Target, a CheW-like domain-containing protein from Gammaproteobacteria: MSEADILPSTTVRSQLIPLADMRLLLPTTCIAEIIDWQEAEAVDDAPAWWLGMLEWRGLRIPLLSFEAANGRAHGEVSRRGRIAVLNGIGGDPDLPFYALQLQGIPHLILVDQANIDTIAEAEESLPLVLESAMLQEQEVLIPDQDKLEALLKSTGITVSKLDEPSPGT

Starting binder, a nanobody numbered sequentially along its chain: QVQLVESGGGLVQAEGSLRLSCLVSGDIFSYSTVGWYRQAPGKQREFVARINYYSITKYADSVRGRFTISKDNSKKTLYLQMGSLQPEDTAVYYCRLGSSGDYWGQGTQVTVSS

The site combines hydrophobic target residues (V12, L25, P27, V111, I116, L130, I142), a loop at I89 and G90, and the acids E131, D144 and D146. The binder's CDR2 loop sets Y53 and Y54 on the hydrophobic surface and pairs R50 with E131, while S99 in CDR3 reaches D146.

All structures and binding outcomes here come from computation, not experiment. Each round mutates the parent, the best design up to that point.

## Round 1

How does the I28->V/S100->Q variant fare against the target compared with the parent?

It is predicted to fare about equally, so the parent stays. Binder position 28, in CDR1, has no lasting contact either way, and position 100 merely trades a brush with the target's D146 for one with I89.

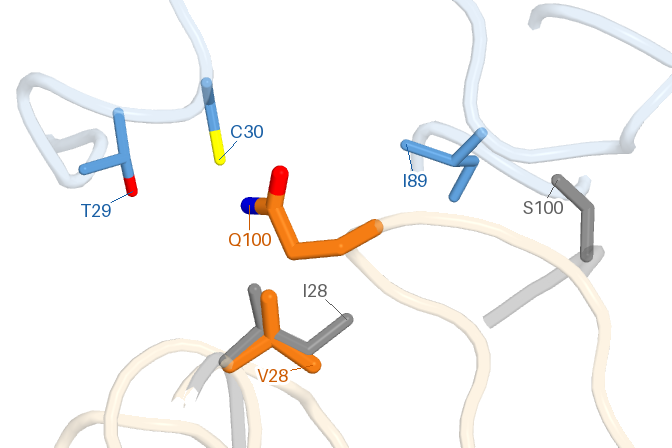
I28->V/S100->Q near target T29, C30 and I89, with the old binder overlaid on the new pose; old side chains are gray, new ones orange and target residues blue. Here and below, any dashes link polar atoms that lie close in one sampled model; only those that persist from model to model count as bonds in the text.

## Round 2

How would I56->L/S99->T change the interaction?

It is predicted to strengthen it, and both mutations carry forward. Binder L56 keeps the contact with target I116 but gives up T118. T99 retains the backbone hydrogen bond to D146 and also packs against and hydrogen-bonds to D144, while binder N52 settles onto L130. The D144 contact is a plausible cause, though neither mutation is tested alone.

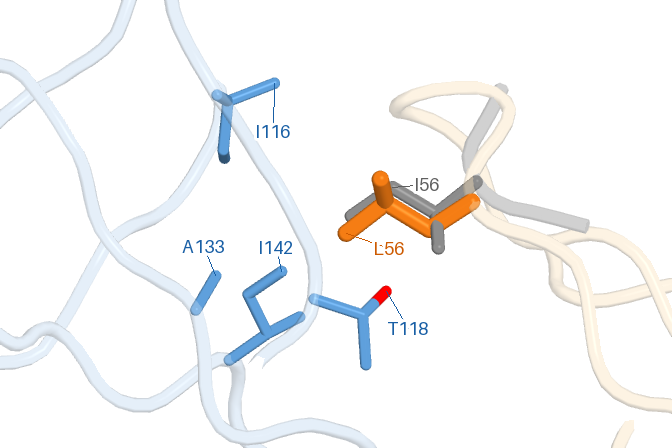
I56->L beside target I116, T118, A133 and I142.

## Round 3

Should we worry about G98->A?

Yes, predicted binding worsens sharply, and the model finds no reliable pose. The binder's G98 only grazes target D146, so its contacts explain little. CDR3 may need glycine's flexibility here, or lack room for a methyl group.

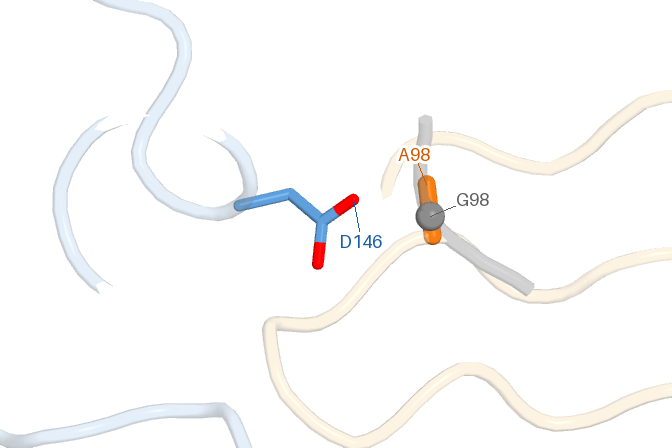
G98->A near target D146.

## Round 4

Is the Y31->D/T33->W variant a stronger or weaker binder than the parent?

Weaker, by prediction. In the binder's CDR1, D31 replaces packing on target T29 with a hydrogen bond, and W33 rests on L130 as threonine did. Elsewhere, S100 gains a backbone bond to D146 but leaves K147, N52 leaves L130, and T99 loses its bond to D144. These indirect losses may be the cost.

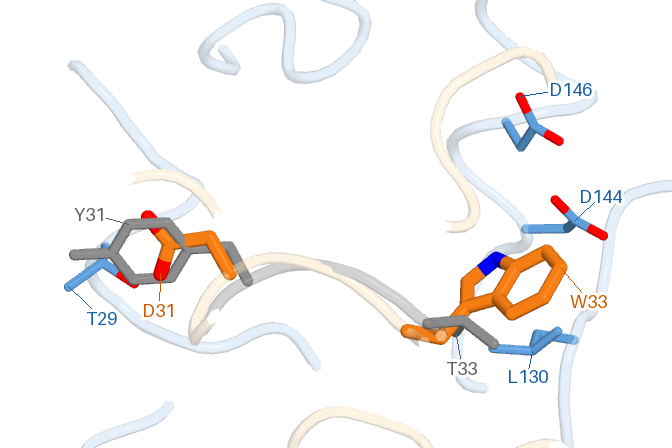
Y31->D/T33->W with target T29, L130, D144 and D146.

## Round 5

How does L56->I/S100->M compare with the parent?

It is predicted to fare far worse, with no dependable pose. In the parent, binder L56 lies against target I116, while S100 bonds to the D146 backbone and touches K147. The starting design accommodates I56, which casts suspicion on the long methionine without proving it responsible.

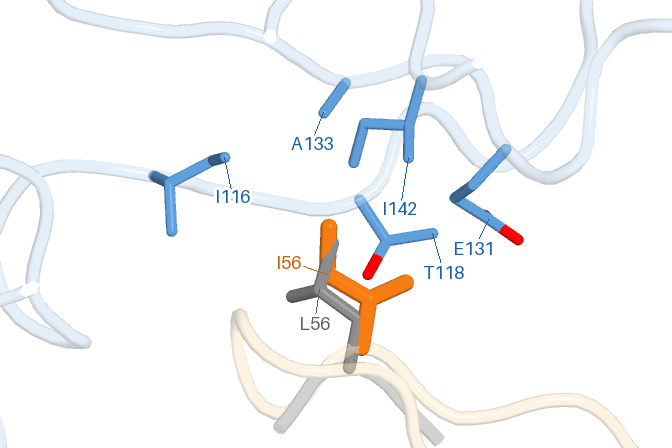
L56->I among target I116, T118, E131, A133 and I142.

## Round 6

What would Y54->H/L56->I/S100->V do to the interaction?

It would weaken it greatly in the model, which cannot place the binder with confidence. The parent's Y54 covers target V12, L25, P27, V111 and I142 and hydrogen-bonds to S14. A smaller, more polar histidine probably fills that space poorly, but the other mutations also disturb contacts, at I116 and around D146.

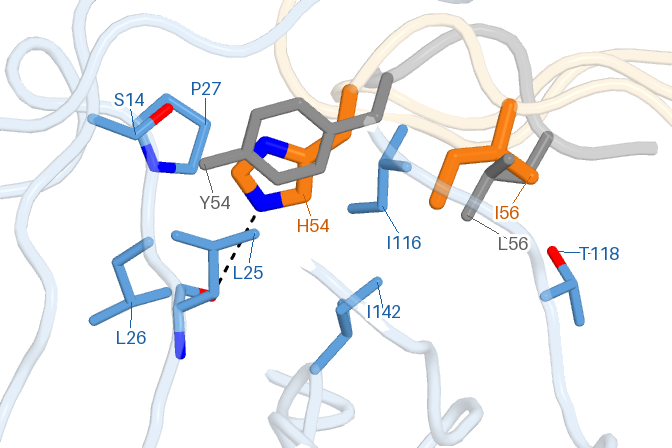
Y54->H/L56->I with target S14, L25, L26, P27, I116, T118 and I142.

## Round 7

Is L56->F/T99->S cause for concern?

Yes, binding is predicted to be much worse, and no convincing pose emerges. The binder's return to S99 removes the threonine that engages target D144. Since the starting design docks with serine there, crowding by phenylalanine near I116 is a reasonable suspect.

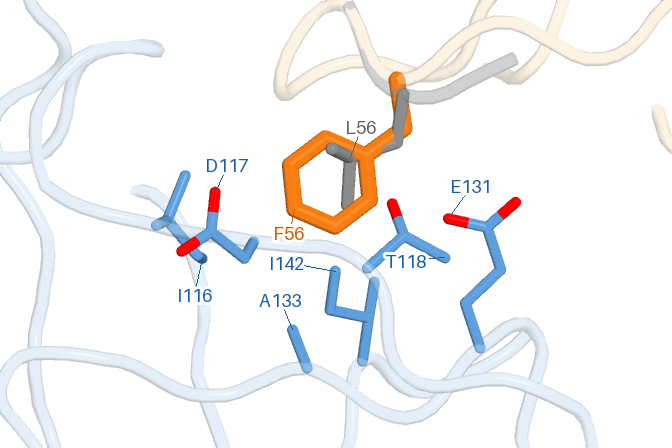
L56->F among target I116, D117, T118, E131, A133 and I142.

## Round 8

Does I28->F/T99->Q make a stronger or weaker binder?

The prediction is weaker. Binder F28 finds no stable contact, and Q99 lies against target I89, abandoning threonine's bonds to D144 and D146. The pose moves, and N52 and S100 lose their packing on L130 and K147. Glutamine may be too long to hold CDR3 in the same place.

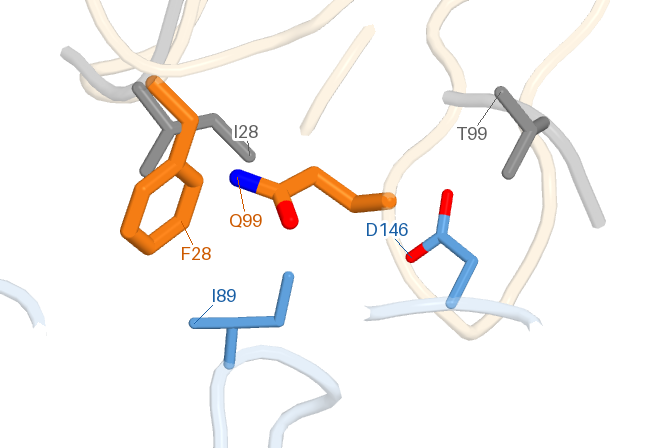
I28->F/T99->Q near target I89 and D146, with the old binder overlaid on the new pose.

## Round 9

How does the S32->R/S55->Y variant fare?

It is predicted to fare better and becomes the parent. Binder S32 has no lasting contact, whereas R32 lies along target I89, hydrogen-bonds to its backbone and forms a salt bridge with D146. Y55 meets Q113 as serine did, and L56 gains E131. Arginine's reach and positive charge suit this acidic edge, although its contribution is not isolated.

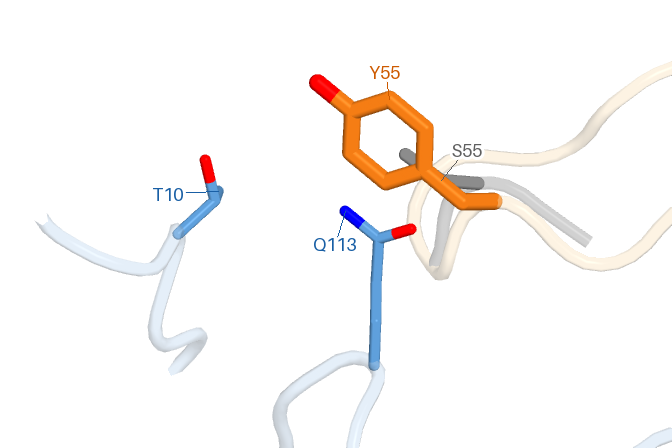
S55->Y beside target T10 and Q113.

## Round 10

How would S100->A affect the interaction?

It would strengthen it, according to the model, and is kept. Binder S100 touches target D146 and K147, while alanine touches only D146. The contacts do not explain the gain, but the hydroxyl appears dispensable in this parent.

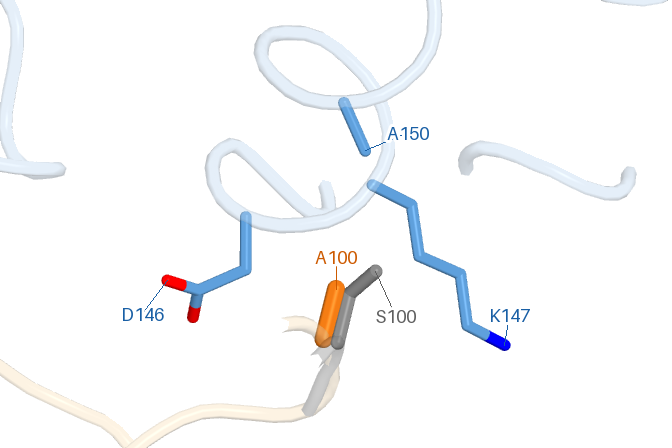
S100->A near target D146, K147 and A150.

## Round 11

Should Y53->A worry us?

No, it is expected to enhance binding, and it joins the parent. Binder Y53 rests on target P27 and I142, whereas alanine only skims V12 and P27. Meanwhile, binder Y103 gains contact with G90. Removing the ring may let the nanobody seat more comfortably.

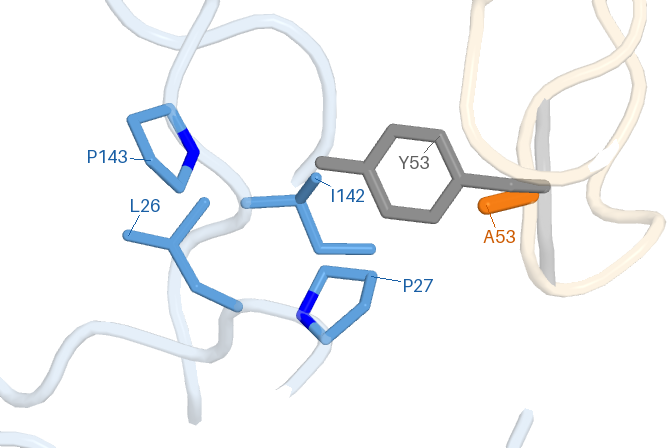
Y53->A with target L26, P27, I142 and P143.

## Round 12

Is Y54->M stronger or weaker than the parent?

It is predicted to be weaker. Binder M54 still reaches target V12, L25, P27 and I142, but loses V111, I116 and S14, including the hydrogen bond. Neighboring contacts rearrange too. This single mutation suggests that hydrophobicity is not enough: tyrosine's broad ring and hydroxyl fit the pocket better.

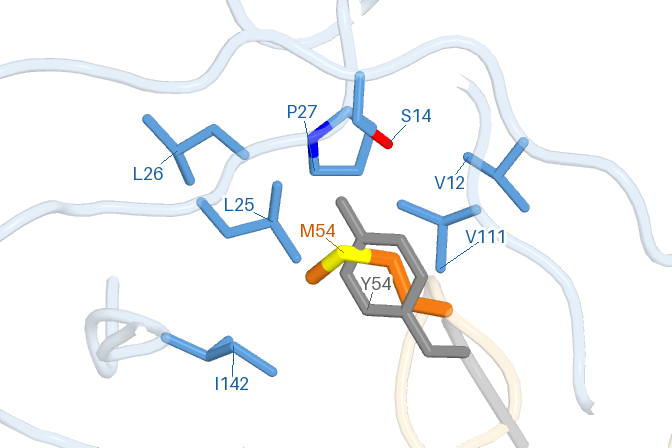
Y54->M among target V12, S14, L25, L26, P27, V111 and I142.

## Round 13

How does Y54->Q/L56->S measure up against the parent?

It is predicted to fare much worse, yielding no trustworthy pose. The binder gives up both the ring in the hydrophobic pocket and the leucine against target I116 and D117. Two polar replacements probably cover this largely nonpolar surface badly.

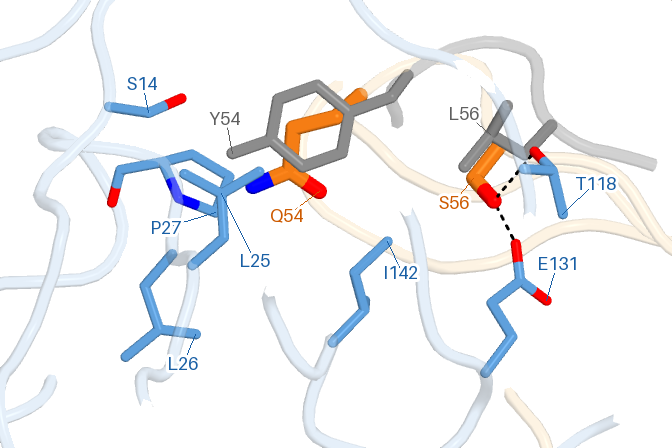
Y54->Q/L56->S with target S14, L25, L26, P27, T118, E131 and I142.

## Round 14

How would I28->T/Y31->I/N52->H change the interaction?

It is predicted to strengthen it, and all three carry forward. Binder I31 adds target P27 to the existing C30 contact. H52 keeps L130 and both touches and hydrogen-bonds to E131, while T28 grazes I89 as before. The gains apparently outweigh the loss of T33 and R50 contacts with L130 and of T99's bond to D146, though credit cannot be divided.

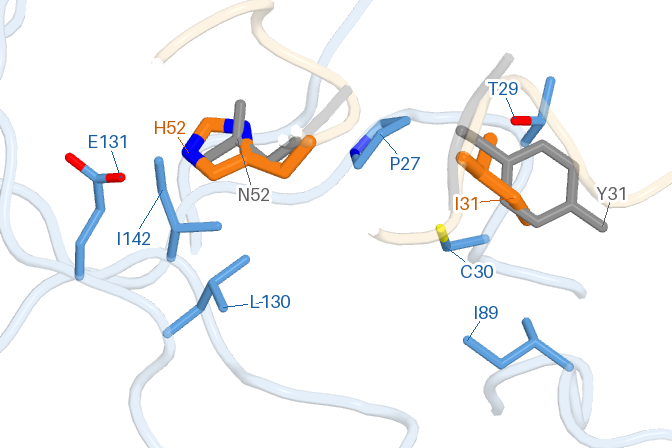
Y31->I/N52->H with target P27, T29, C30, I89, L130, E131 and I142.

## Round 15

Is there reason to worry about R32->H/Y54->I?

Yes, predicted binding drops steeply. Binder H32 preserves the contacts with target I89, but its link to D146 is a hydrogen bond in place of a salt bridge. I54 loses I116, I142 and tyrosine's hydrogen bonds to S14 and the L26 backbone. Both lost charge and poorer pocket filling could contribute.

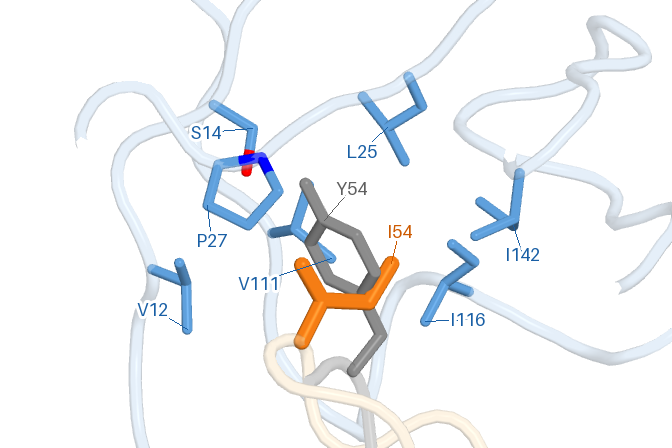
Y54->I among target V12, S14, L25, P27, V111, I116 and I142.

## Round 16

Does Y55->L/L56->P bind more strongly or more weakly?

Far more weakly, in the prediction. Binder position 55 moves from target T10 to L130, E131 and I142, with a backbone bond to Q113. P56 only brushes the surface, losing leucine's packing on I116, D117 and E131. Proline may distort CDR2, since Y54 also loses its bond to S14 and H52 leaves L130.

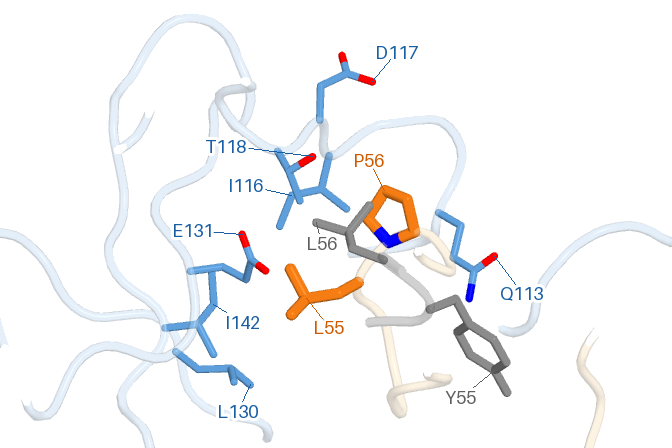
Y55->L/L56->P with target Q113, I116, D117, T118, L130, E131 and I142.

## Round 17

How does the R32->H/T99->Y/Y103->S variant fare?

It is predicted to fare worse. Binder H32 again lacks the salt bridge to target D146. Y99 lies against G90 and D146, giving up D144, and S103 loses tyrosine's bond to the G90 backbone. A100 also leaves D146. The new ring seems not to compensate for these losses.

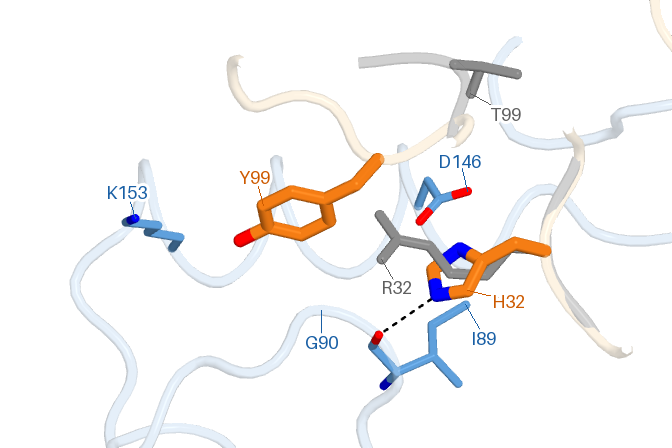
R32->H/T99->Y near target I89, G90, D146 and K153, with the old binder overlaid on the new pose.

## Round 18

What would Y54->Q/A100->G/Y103->K do to the interaction?

It is expected to weaken it greatly. Binder Q54 leaves the pocket, making only a backbone bond to target Q113. G100 loses D146, and K103 merely grazes G90. The binder shifts and Y55 moves onto V12 and L25, apparently a poor substitute for Y54.

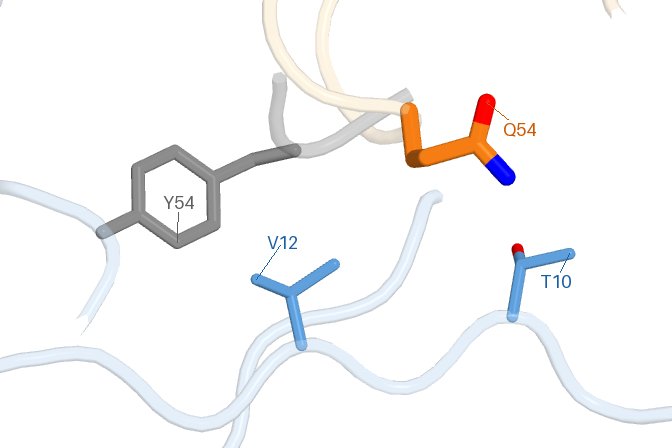
Y54->Q near target T10 and V12, with the old binder overlaid on the new pose.

## What the target wants

The best design comes from round 14. It has a confidently modelled interface and is predicted to bind far better than the start, carrying I28->T/Y31->I/S32->R/N52->H/Y53->A/S55->Y/I56->L/S99->T/S100->A.

Final binder: QVQLVESGGGLVQAEGSLRLSCLVSGDTFSIRTVGWYRQAPGKQREFVARIHAYYLTKYADSVRGRFTISKDNSKKTLYLQMGSLQPEDTAVYYCRLGTAGDYWGQGTQVTVSS

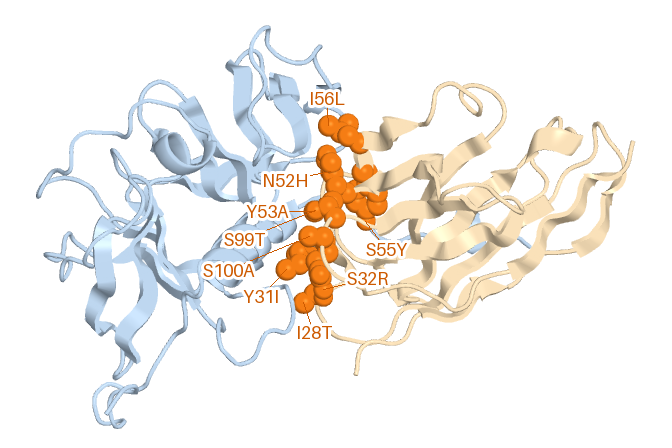
The final complex, with the target pale blue, the binder pale orange and side chains that differ from the start as orange spheres.

The predictions favor tyrosine at binder position 54, filling the hydrophobic pocket and hydrogen-bonding to target S14 and the L26 backbone. Around it, they favor a small residue at 53, leucine at 56 against I116, and a nonpolar residue such as I31 on P27 and C30.

At the target's acids, they favor charged or hydrogen-bonding binder partners: R32 for D146, R50 and H52 for E131, and T99 for D144. CDR3 does best with glycine at 98 and alanine at 100, with Y103 reaching the G90 backbone.

The predictions argue most directly against replacing binder Y54 or enlarging G98. Phenylalanine, serine or proline at 56, histidine at 32 and larger residues at 99 also look unfavorable, though each appears only alongside other mutations.